# Substitutions in a minibinder against a thioesterase domain-containing protein

The target is a thioesterase domain-containing protein.

Target sequence: MNAAQVQALIRMGLPMAEDIDFRVERLDERHALARIPFHGKLVRPGGTLSGPTIMALADAAMYAVILGRLGAVEMAVTSNLNINFLSKPRPEDLLAEASILKLGRRQVVCEVGVFSQSNEEDLVAHVTGTYALPL

Starting binder: DDDDDEEEQISLEPSYDKKKKIATATLTVIATRTDDDDDDEETIQANFNATAPAPDEKEYKKKLPSLTDTLYWFAKRFLNFFFQ

A model of the two together, with the target as the first chain:
């Protein structure tokens, strides 16, 4: 599946991905770069995105790289996740780069770096997660 | 009874490491389902962890709701998958 197909599938299947205007910027066989555009409606009072929003981006990015690599595995779900919130996001677009670390028959292990558009090296959050595959 | 077909246990373990200045929340979901007709059980455990810096206990208490909301979002999504 290409980036546009994966984006459409995720936004259709995950209401939170539609709510945050989730986008897939790039997709290859091991990596997905996802984005949520900076919108005033997504920002809490105080000028930052919420933890649940950051996590939704990271989860959708993992799902995107899995769909890109495996095709239509629409029944996959996160069964193990560790998220570390490291720094506050800047008032700009938020990106997540998801990478497949291990592709197994029954599970996929991924890693995600979340960062503000202008500050890739100062991670907002780091995520490791496992997607359970149906079968 | 329909309640016997689907069971879940959710445990939340928040903590604050004063030395490292790290807030942690761990959520464990144990979900069991059975078929009414044959009583076969399937149990699956999902584990969700979130951490964030907190310079003191005051900041830890401020951040804890965001950490727990994050984990419950994943727990709800996992349960919907398991019980669908």
């Amino acid at each position: 599946m290409n980036a546009a197909q994966v984006q459409a599938l995720i936004r259709m299947g995950l209401p939170m991905a539609e709510d945050i205007d989730f986008r897939v910027e790039r997709l290859d066989e091991r990596h997905a770069l996802a984005r949520i555009p900076f919108h005033g409606k997504l920002v809490r009072p105080g000028g930052t995105l919420s933890g649940p929003t950051i996590m939704a981006l990271a989860d959708a990015a993992m799902y995107a790289v899995i769909l890109g690599r495996l095709g239509a595995v629409e029944m996959a779900v996160t069964s193990n996740l560790n998220i570390n919130f490291l720094s506050k996001p800047r008032p700009e677009d938020l990106l997540a780069e998801a990478s497949i670390l291990k592709l197994g028959r029954r599970q996929v292990v991924c890693e995600v770096g979340v960062f503000s558009q202008s500050n890739e090296e100062d991670l907002v959050a780091h995520v490791t997660g496992t997607y359970a595959l149906p079968l | 009874d329909d309640d016997d077909d689907e069971e879940e246990q959710i445990s939340l373990e928040p903590s604050y490491d004063k030395k490292k200045k790290i807030a942690t929340a761990t959520l464990t979901v144990i979900a069991t389902r059975t078929d009414d007709d044959d009583d076969d059980e399937e149990t699956i455990q999902a584990n969700f962890n979130a951490t964030a810096p907190a310079p003191d206990e005051k900041e830890y208490k401020k951040k804890l709701p965001s950490l727990t909301d994050t984990l419950y979002w994943f727990a709800k999504r996992f349960l919907n998958f398991f019980f669908q």

All structures here are predictions, and each gain, loss or preservation of binding is computed rather than measured.

## Step 1

Q: The starting binder is the first reference, the design to beat. Its strand residue F48 grazes target T78 and L81, A50 grazes target I83, and helix residue D69 grazes target P52. What does F48N+A50I+D69Y do?

A: The variant is predicted to bind much worse and has no reliable pose. Such light contacts do not explain the loss, and no single substitution can be blamed.

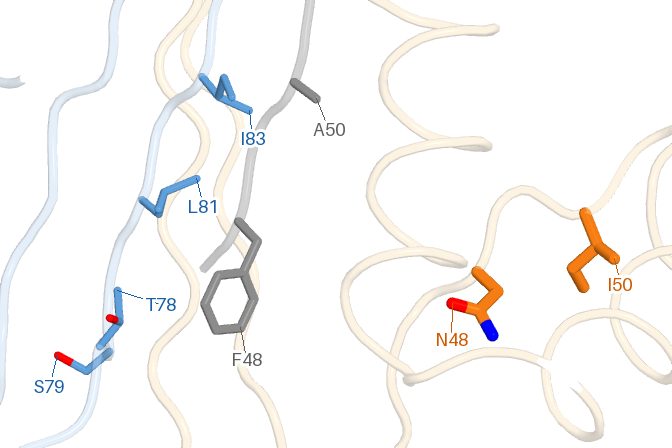
F48N+A50I overlaid on the reference pose near target T78, S79, L81 and I83, with old side chains gray, new ones orange and target residues blue. Dashes in these pictures mark polar contacts in a single prediction; the text counts only contacts that most of the models share.

## Step 2

Q: Binder A50 brushes target I83, while T51 hydrogen-bonds to target I83, N84 and F85. In the helix, L67 rests on target F85, and R77 meets target L14 and forms a salt bridge with D59. How does A50F+T51R+L67F+R77F fare?

A: It is strongly disfavored by the calculation, which cannot place it with confidence. Three new rings may crowd the interface.

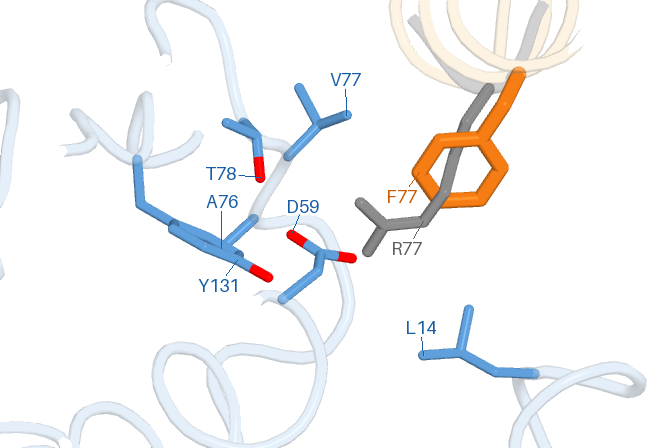
R77F overlaid on the reference pose near target L14, D59 and V77.

## Step 3

Q: Binder N49 pairs its backbone with target L81 and I83 and touches N82. Binder T70 contacts target M55, R77 bridges to target D59, and F78 contacts target V77. What follows from N49E+T70M+R77F+F78I?

A: The set is computed to be unfavorable. Binder E49 hydrogen-bonds to target N82, and M70 spreads over target G51, P52, M55 and F85. However, the salt bridge goes, I78 only skims the target, and binder F81 leaves target V77. Thinner packing at this end of the helix may outweigh the gains.

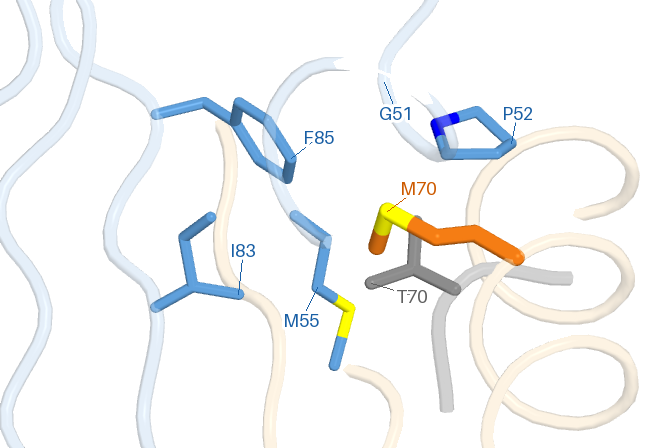
T70M beside target G51, P52, M55 and F85.

## Step 4

Q: Binder F78 lies against target V77. What happens when F78Y adds a hydroxyl?

A: The binder is predicted to bind better and becomes the reference. Its Y78 now rests on target S79. A ring with a polar tip plausibly suits this small polar neighbor, although no hydrogen bond appears.

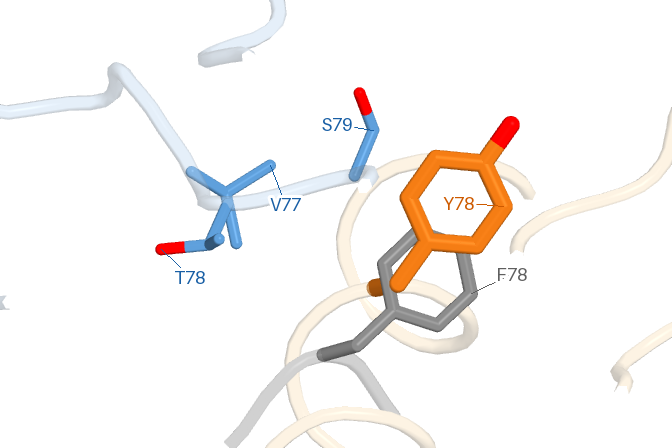
F78Y beside target V77, T78 and S79.

## Step 5

Q: Binder N47 hydrogen-bonds to target N80 and L81, and N49 pairs with target L81 and I83. Binder R77 touches target V77 and bridges to D59. How does N47T+N49R+R77E compare?

A: It is superior by the score and is carried forward. The pose shifts: binder T47 pairs backbones with target S79 and L81, R49 keeps its predecessor's contacts, and E77 has no steady partner. Binder T70, L71 and W73 gain contacts with target G51, M55 and P52, respectively.

Threonine favors strands and may help the pairing, though its contribution is not isolated. The salt bridge is evidently dispensable here.

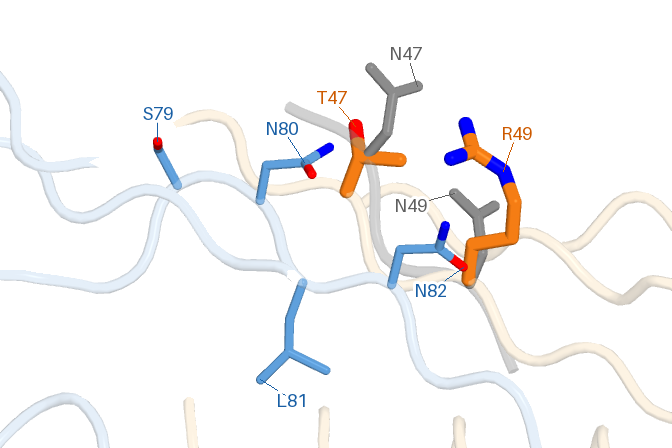
N47T+N49R along target S79, N80, L81 and N82.

## Step 6

Q: On the binder's strand, Q45 grazes target S79 and A52 grazes target F85. Its helix residues S66 and Y72 have no steady partners. What comes of Q45V+A52F+S66G+Y72K?

A: The combination is predicted to stabilize the complex and becomes the reference. In a shifted pose, binder F52 packs against target F85, and F48 gains target S79 and N80. Binder G66 only brushes target P52, while V45 and K72 make no steady contact. The meeting of two aromatic rings is a plausible source of the gain, but all four substitutions share the credit.

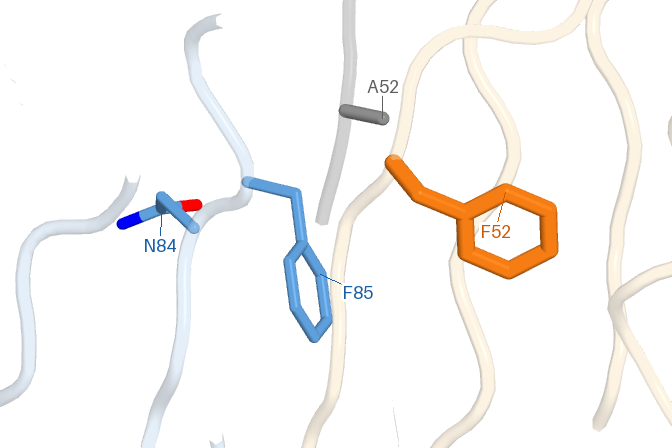
A52F beside target N84 and F85.

## Step 7

Q: Binder A46 skims target S79, F52 sits on target F85, and F81 nestles against target V77, A132, L133 and P134. What is the effect of A46Y+F52M+F81Y?

A: The calculation strongly disfavors it. Binder Y46 contacts target S79 and M52 keeps target F85, but the pose moves. Binder Y81 ends up on target L14, and F48 loses target T78, S79 and N80. The added hydroxyl may fit poorly in the nonpolar patch that held F81, though the other substitutions could also drive the shift.

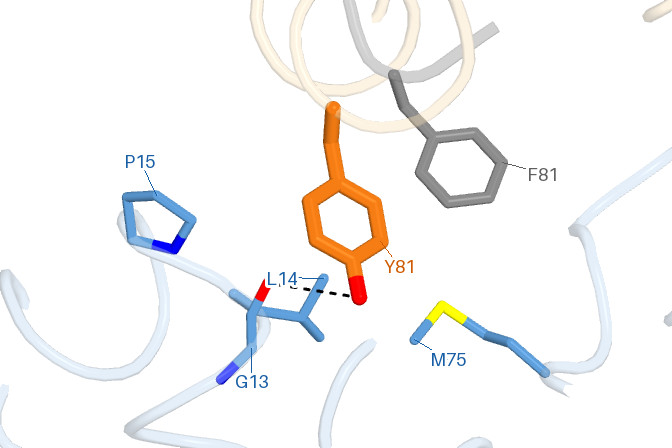
F81Y near target G13, L14, P15 and M75, with the old binder overlaid on the new pose.

## Step 8

Q: Binder A46 grazes target S79, while R49 and T51 pair with the target strand and lean on its N82 and N84. Binder F74 covers target D59, T78 and L81. What does A46V+R49K+T51I+F74L do?

A: Predicted binding is about the same, so the reference stays. Binder K49 and I51 preserve the pairing, as expected of bonds made by the backbone. Binder L74 keeps only target L81, and T47 loses its bond to target S79. New packing of V46 on target S79 may compensate.

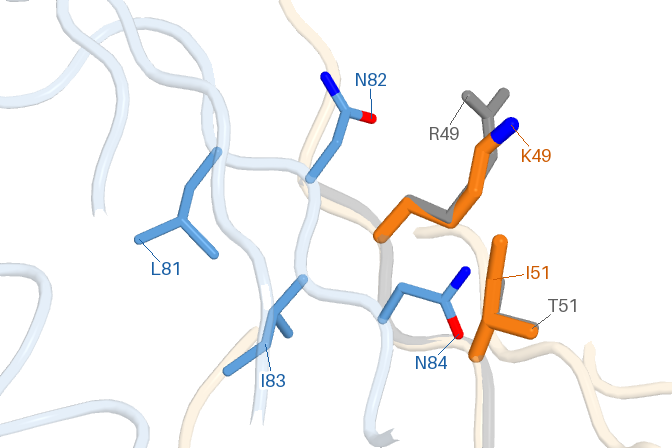
R49K+T51I along target L81, N82, I83 and N84.

## Step 9

Q: Binder R49 leans on target N82, L71 touches target M55, and E77 skims target V77. How does R49Q+L71F+E77I fare?

A: It is inferior by the score. Binder Q49 hydrogen-bonds to target N82, F71 keeps target M55, and I77 packs on target V77. Elsewhere, binder T51 loses its packing on target N84, and F74 loses target T78. The new hydrophobic bulk may disturb how the helix sits.

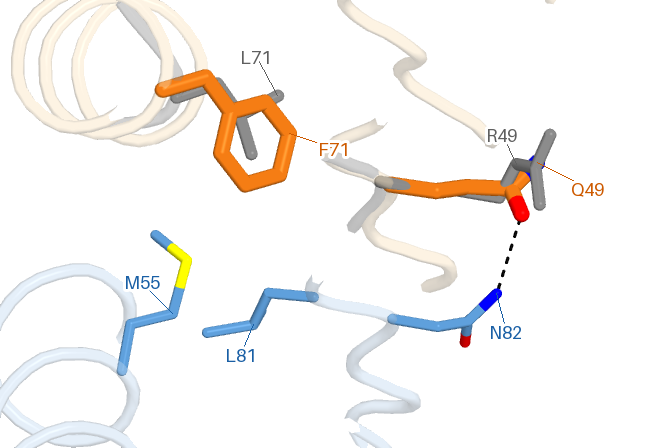
R49Q+L71F near target M55, L81 and N82.

## Step 10

Q: Binder A46 and Q84 brush target S79 and M75, respectively. Binder L67 fits against target G51, P52 and F85, and F74 against target D59, T78 and L81. What follows from A46G+L67A+F74Y+Q84R?

A: The variant is predicted to bind worse. Binder Y74 retains the ring's contacts and adds a hydrogen bond to target D59, and G46 still brushes target S79. Neither A67 nor R84 has a steady partner. Alanine is probably too short to fill the space leucine occupied.

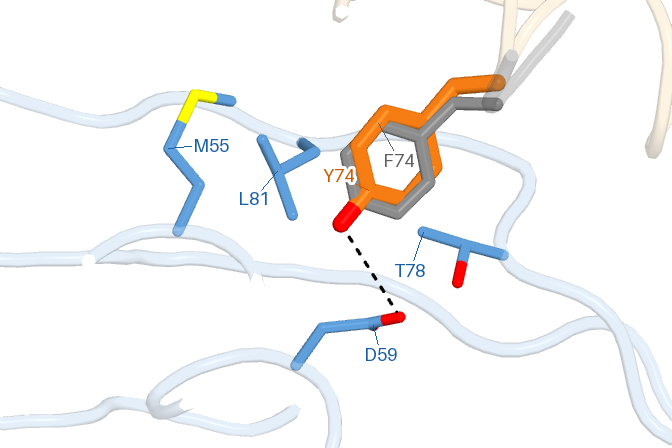
F74Y beside target M55, D59, T78 and L81.

## Step 11

Q: Binder F48 lies along target T78, S79 and N80, F74 covers target D59, T78 and L81, and E77 grazes target V77. What about F48L+F74Y+E77L?

A: This is computed to be highly unfavorable. Binder L48 moves to target L81, and L77 reaches target M16. Binder Y74 hydrogen-bonds to the backbone of target M55 and keeps D59, but leaves T78 and L81. Both original rings lay against the target strand, so disturbing them together may loosen the center of the interface.

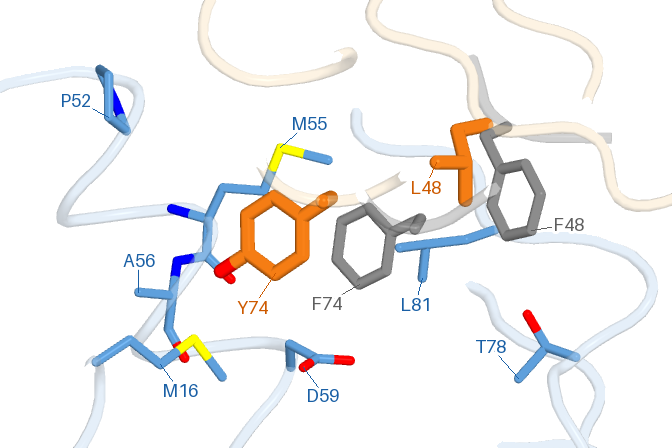
F48L+F74Y near target M55, D59, T78 and L81.

## Step 12

Q: Binder K18 sits in a loop with no steady target contact. Does K18P matter?

A: The calculation is essentially indifferent, and the reference stays. Proline makes no steady contact either, and the loop seems to accommodate its rigidity.

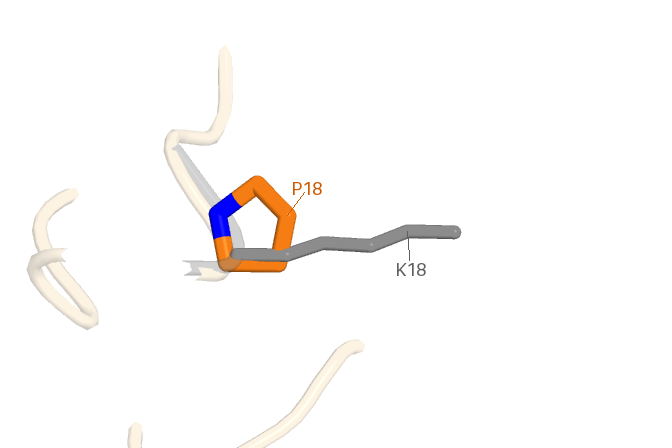
K18P, with no target residue close enough to draw.

## Step 13

Q: Binder T70 and L71 both touch target M55, while F74 covers target D59, T78 and L81. What does T70F+L71M+F74K do?

A: It is about level by the score and is not kept. Binder F70 reaches target M16, M55 and A56, M71 keeps target M55, and K74 forms a salt bridge with target D59. Charge pairing and wider packing may offset the missing ring at 74 and the contacts that binder F48 loses with target S79 and N80.

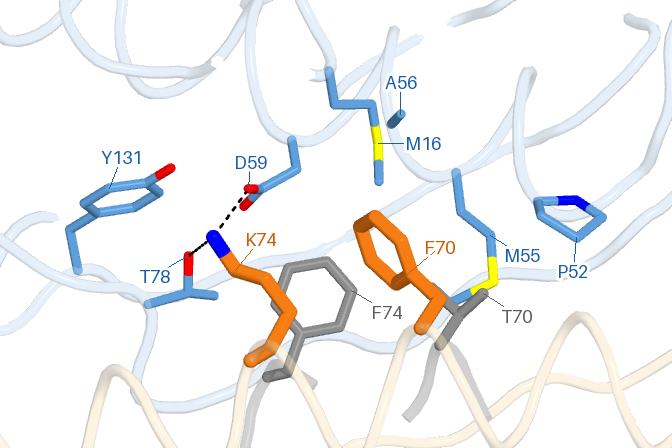
T70F+F74K near target M16, M55, A56 and D59.

## Step 14

Q: Binder R49 leans on target N82, L67 on target G51, P52 and F85, T70 on target M55, and F74 on target D59, T78 and L81. How does R49N+L67F+T70F+F74L compare?

A: It is predicted to destabilize the complex. Binder N49 keeps the strand contacts, F67 trades target P52 for M55, F70 adds target M16 and A56, and L74 holds only target L81. Since T70F and F74L each appeared in a neutral set, suspicion falls on R49N, L67F or crowding between the new rings.

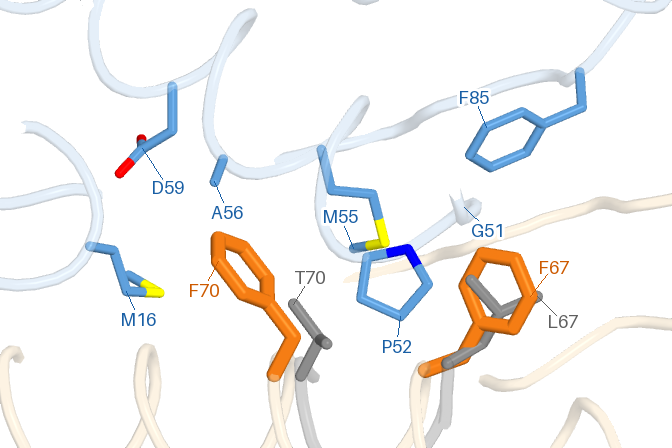
L67F+T70F near target M16, G51, P52, M55 and F85.

## Step 15

Q: Binder F74 spans target D59, T78 and L81. What happens with F74N alone?

A: The binder is predicted to bind far worse. Its N74 merely grazes target M55 and D59. Short, polar asparagine apparently can neither pack on target L81, as leucine does, nor pair charges with D59, as lysine does.

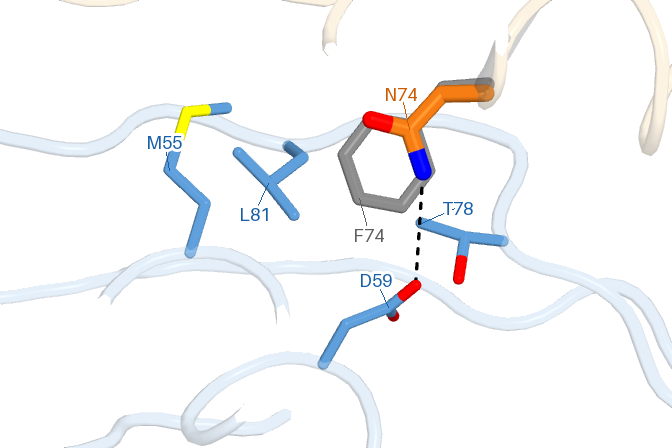
F74N beside target M55, D59, T78 and L81.

## Step 16

Q: Binder R49 touches target N82, T70 touches target M55, and Y78 touches target S79, while loop residue P55 has no steady partner. What comes of R49Q+P55A+T70F+Y78F?

A: Computed binding hardly changes, and the reference stays. Binder Q49 hydrogen-bonds to target N82, F70 covers target M16, P52, M55 and A56, and A55 remains free. Binder F78 keeps target S79, so the hydroxyl may matter less in this pose, or its loss may be masked by gains elsewhere.

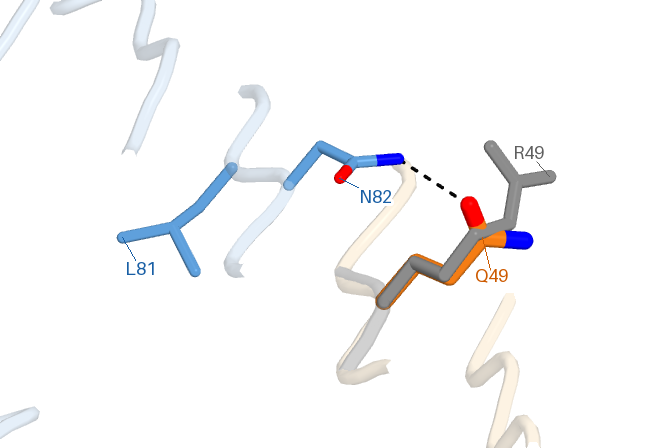
R49Q beside target L81 and N82.

## Step 17

Q: Binder loop residue D5 has no steady target contact. What does the charge reversal D5K do?

A: It is neither favored nor disfavored to any clear degree, and is not kept. Lysine also finds no partner, probably because it lies too far from the target.

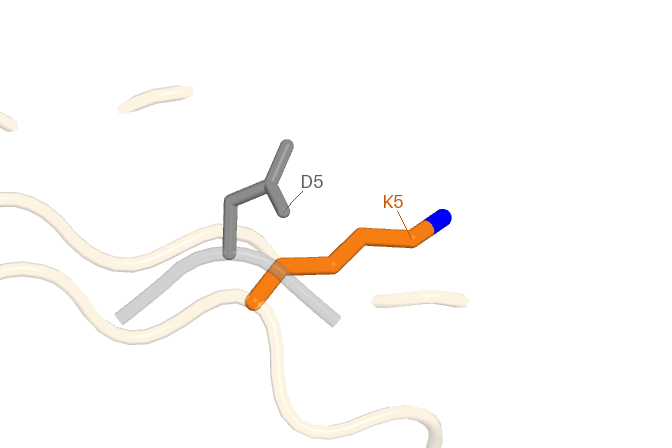
D5K, with no target residue near enough to show.

## Step 18

Q: Binder D40, also in a loop, makes no lasting contact. How does D40E fare?

A: Predicted binding stays much the same, as does the reference. Glutamate preserves the charge, and its extra length brings no steady contact.

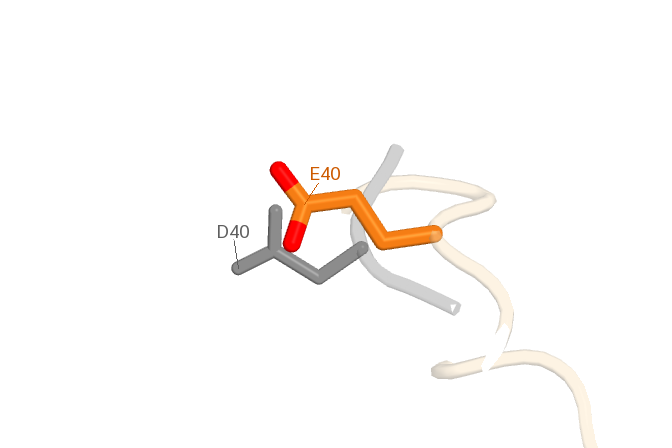
D40E, with no target residue within drawing range.

## Step 19

Q: Binder K62 lies in the helix without a steady target partner. What is the effect of K62E?

A: It is computed to be roughly neutral and is not kept. Binder E62 skims target R44, apparently too lightly for the opposite charges to help.

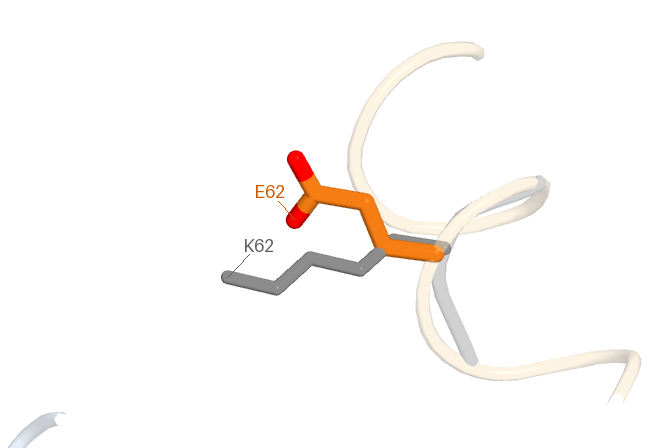
K62E, shown without target residues because none is close enough.

## The final design and what the target wants

The best design is the reference from step 6, carrying Q45V+N47T+N49R+A52F+S66G+Y72K+R77E+F78Y. It is predicted to bind far better than the start, with a confidently modelled interface.

Final binder: DDDDDEEEQISLEPSYDKKKKIATATLTVIATRTDDDDDDEETIVATFRATFPAPDEKEYKKKLPGLTDTLKWFAKEYLNFFFQ

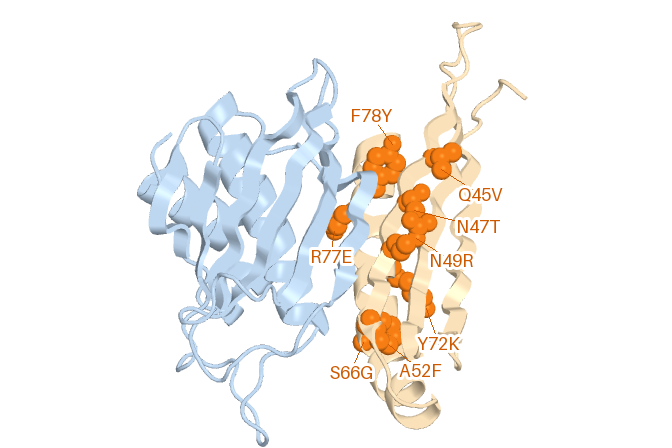
The final complex, with the target pale blue, the binder pale orange and side chains that differ from the start as orange spheres.

The predictions favor a binder strand that pairs, through positions 47, 49 and 51, with the backbone of target S79, L81, I83 and F85. Side chains at 49 and 51 have some freedom. Phenylalanines at binder 48 and 52 add packing, the first on target T78 to N80 and the second on target F85, although neither was tested alone.

On the binder helix, the predictions favor leucine at 67 against target G51, P52 and F85, with 70 and 71 on target M55 and W73 on target M16. Position 74 needs enough reach to pack on target L81 or pair with D59: phenylalanine serves well, and leucine or lysine can be tolerated alongside other substitutions. Tyrosine suits binder 78 beside target S79, and phenylalanine suits 81 against target V77, A132, L133 and P134.

The clearest thing to avoid is asparagine at binder 74. Sets that replace binder F48, L67 or F81, or put tyrosine at 74 or a hydrophobic residue at 77, are also disfavored, though individual blame is uncertain. Single substitutions away from the interface offer no predicted gain.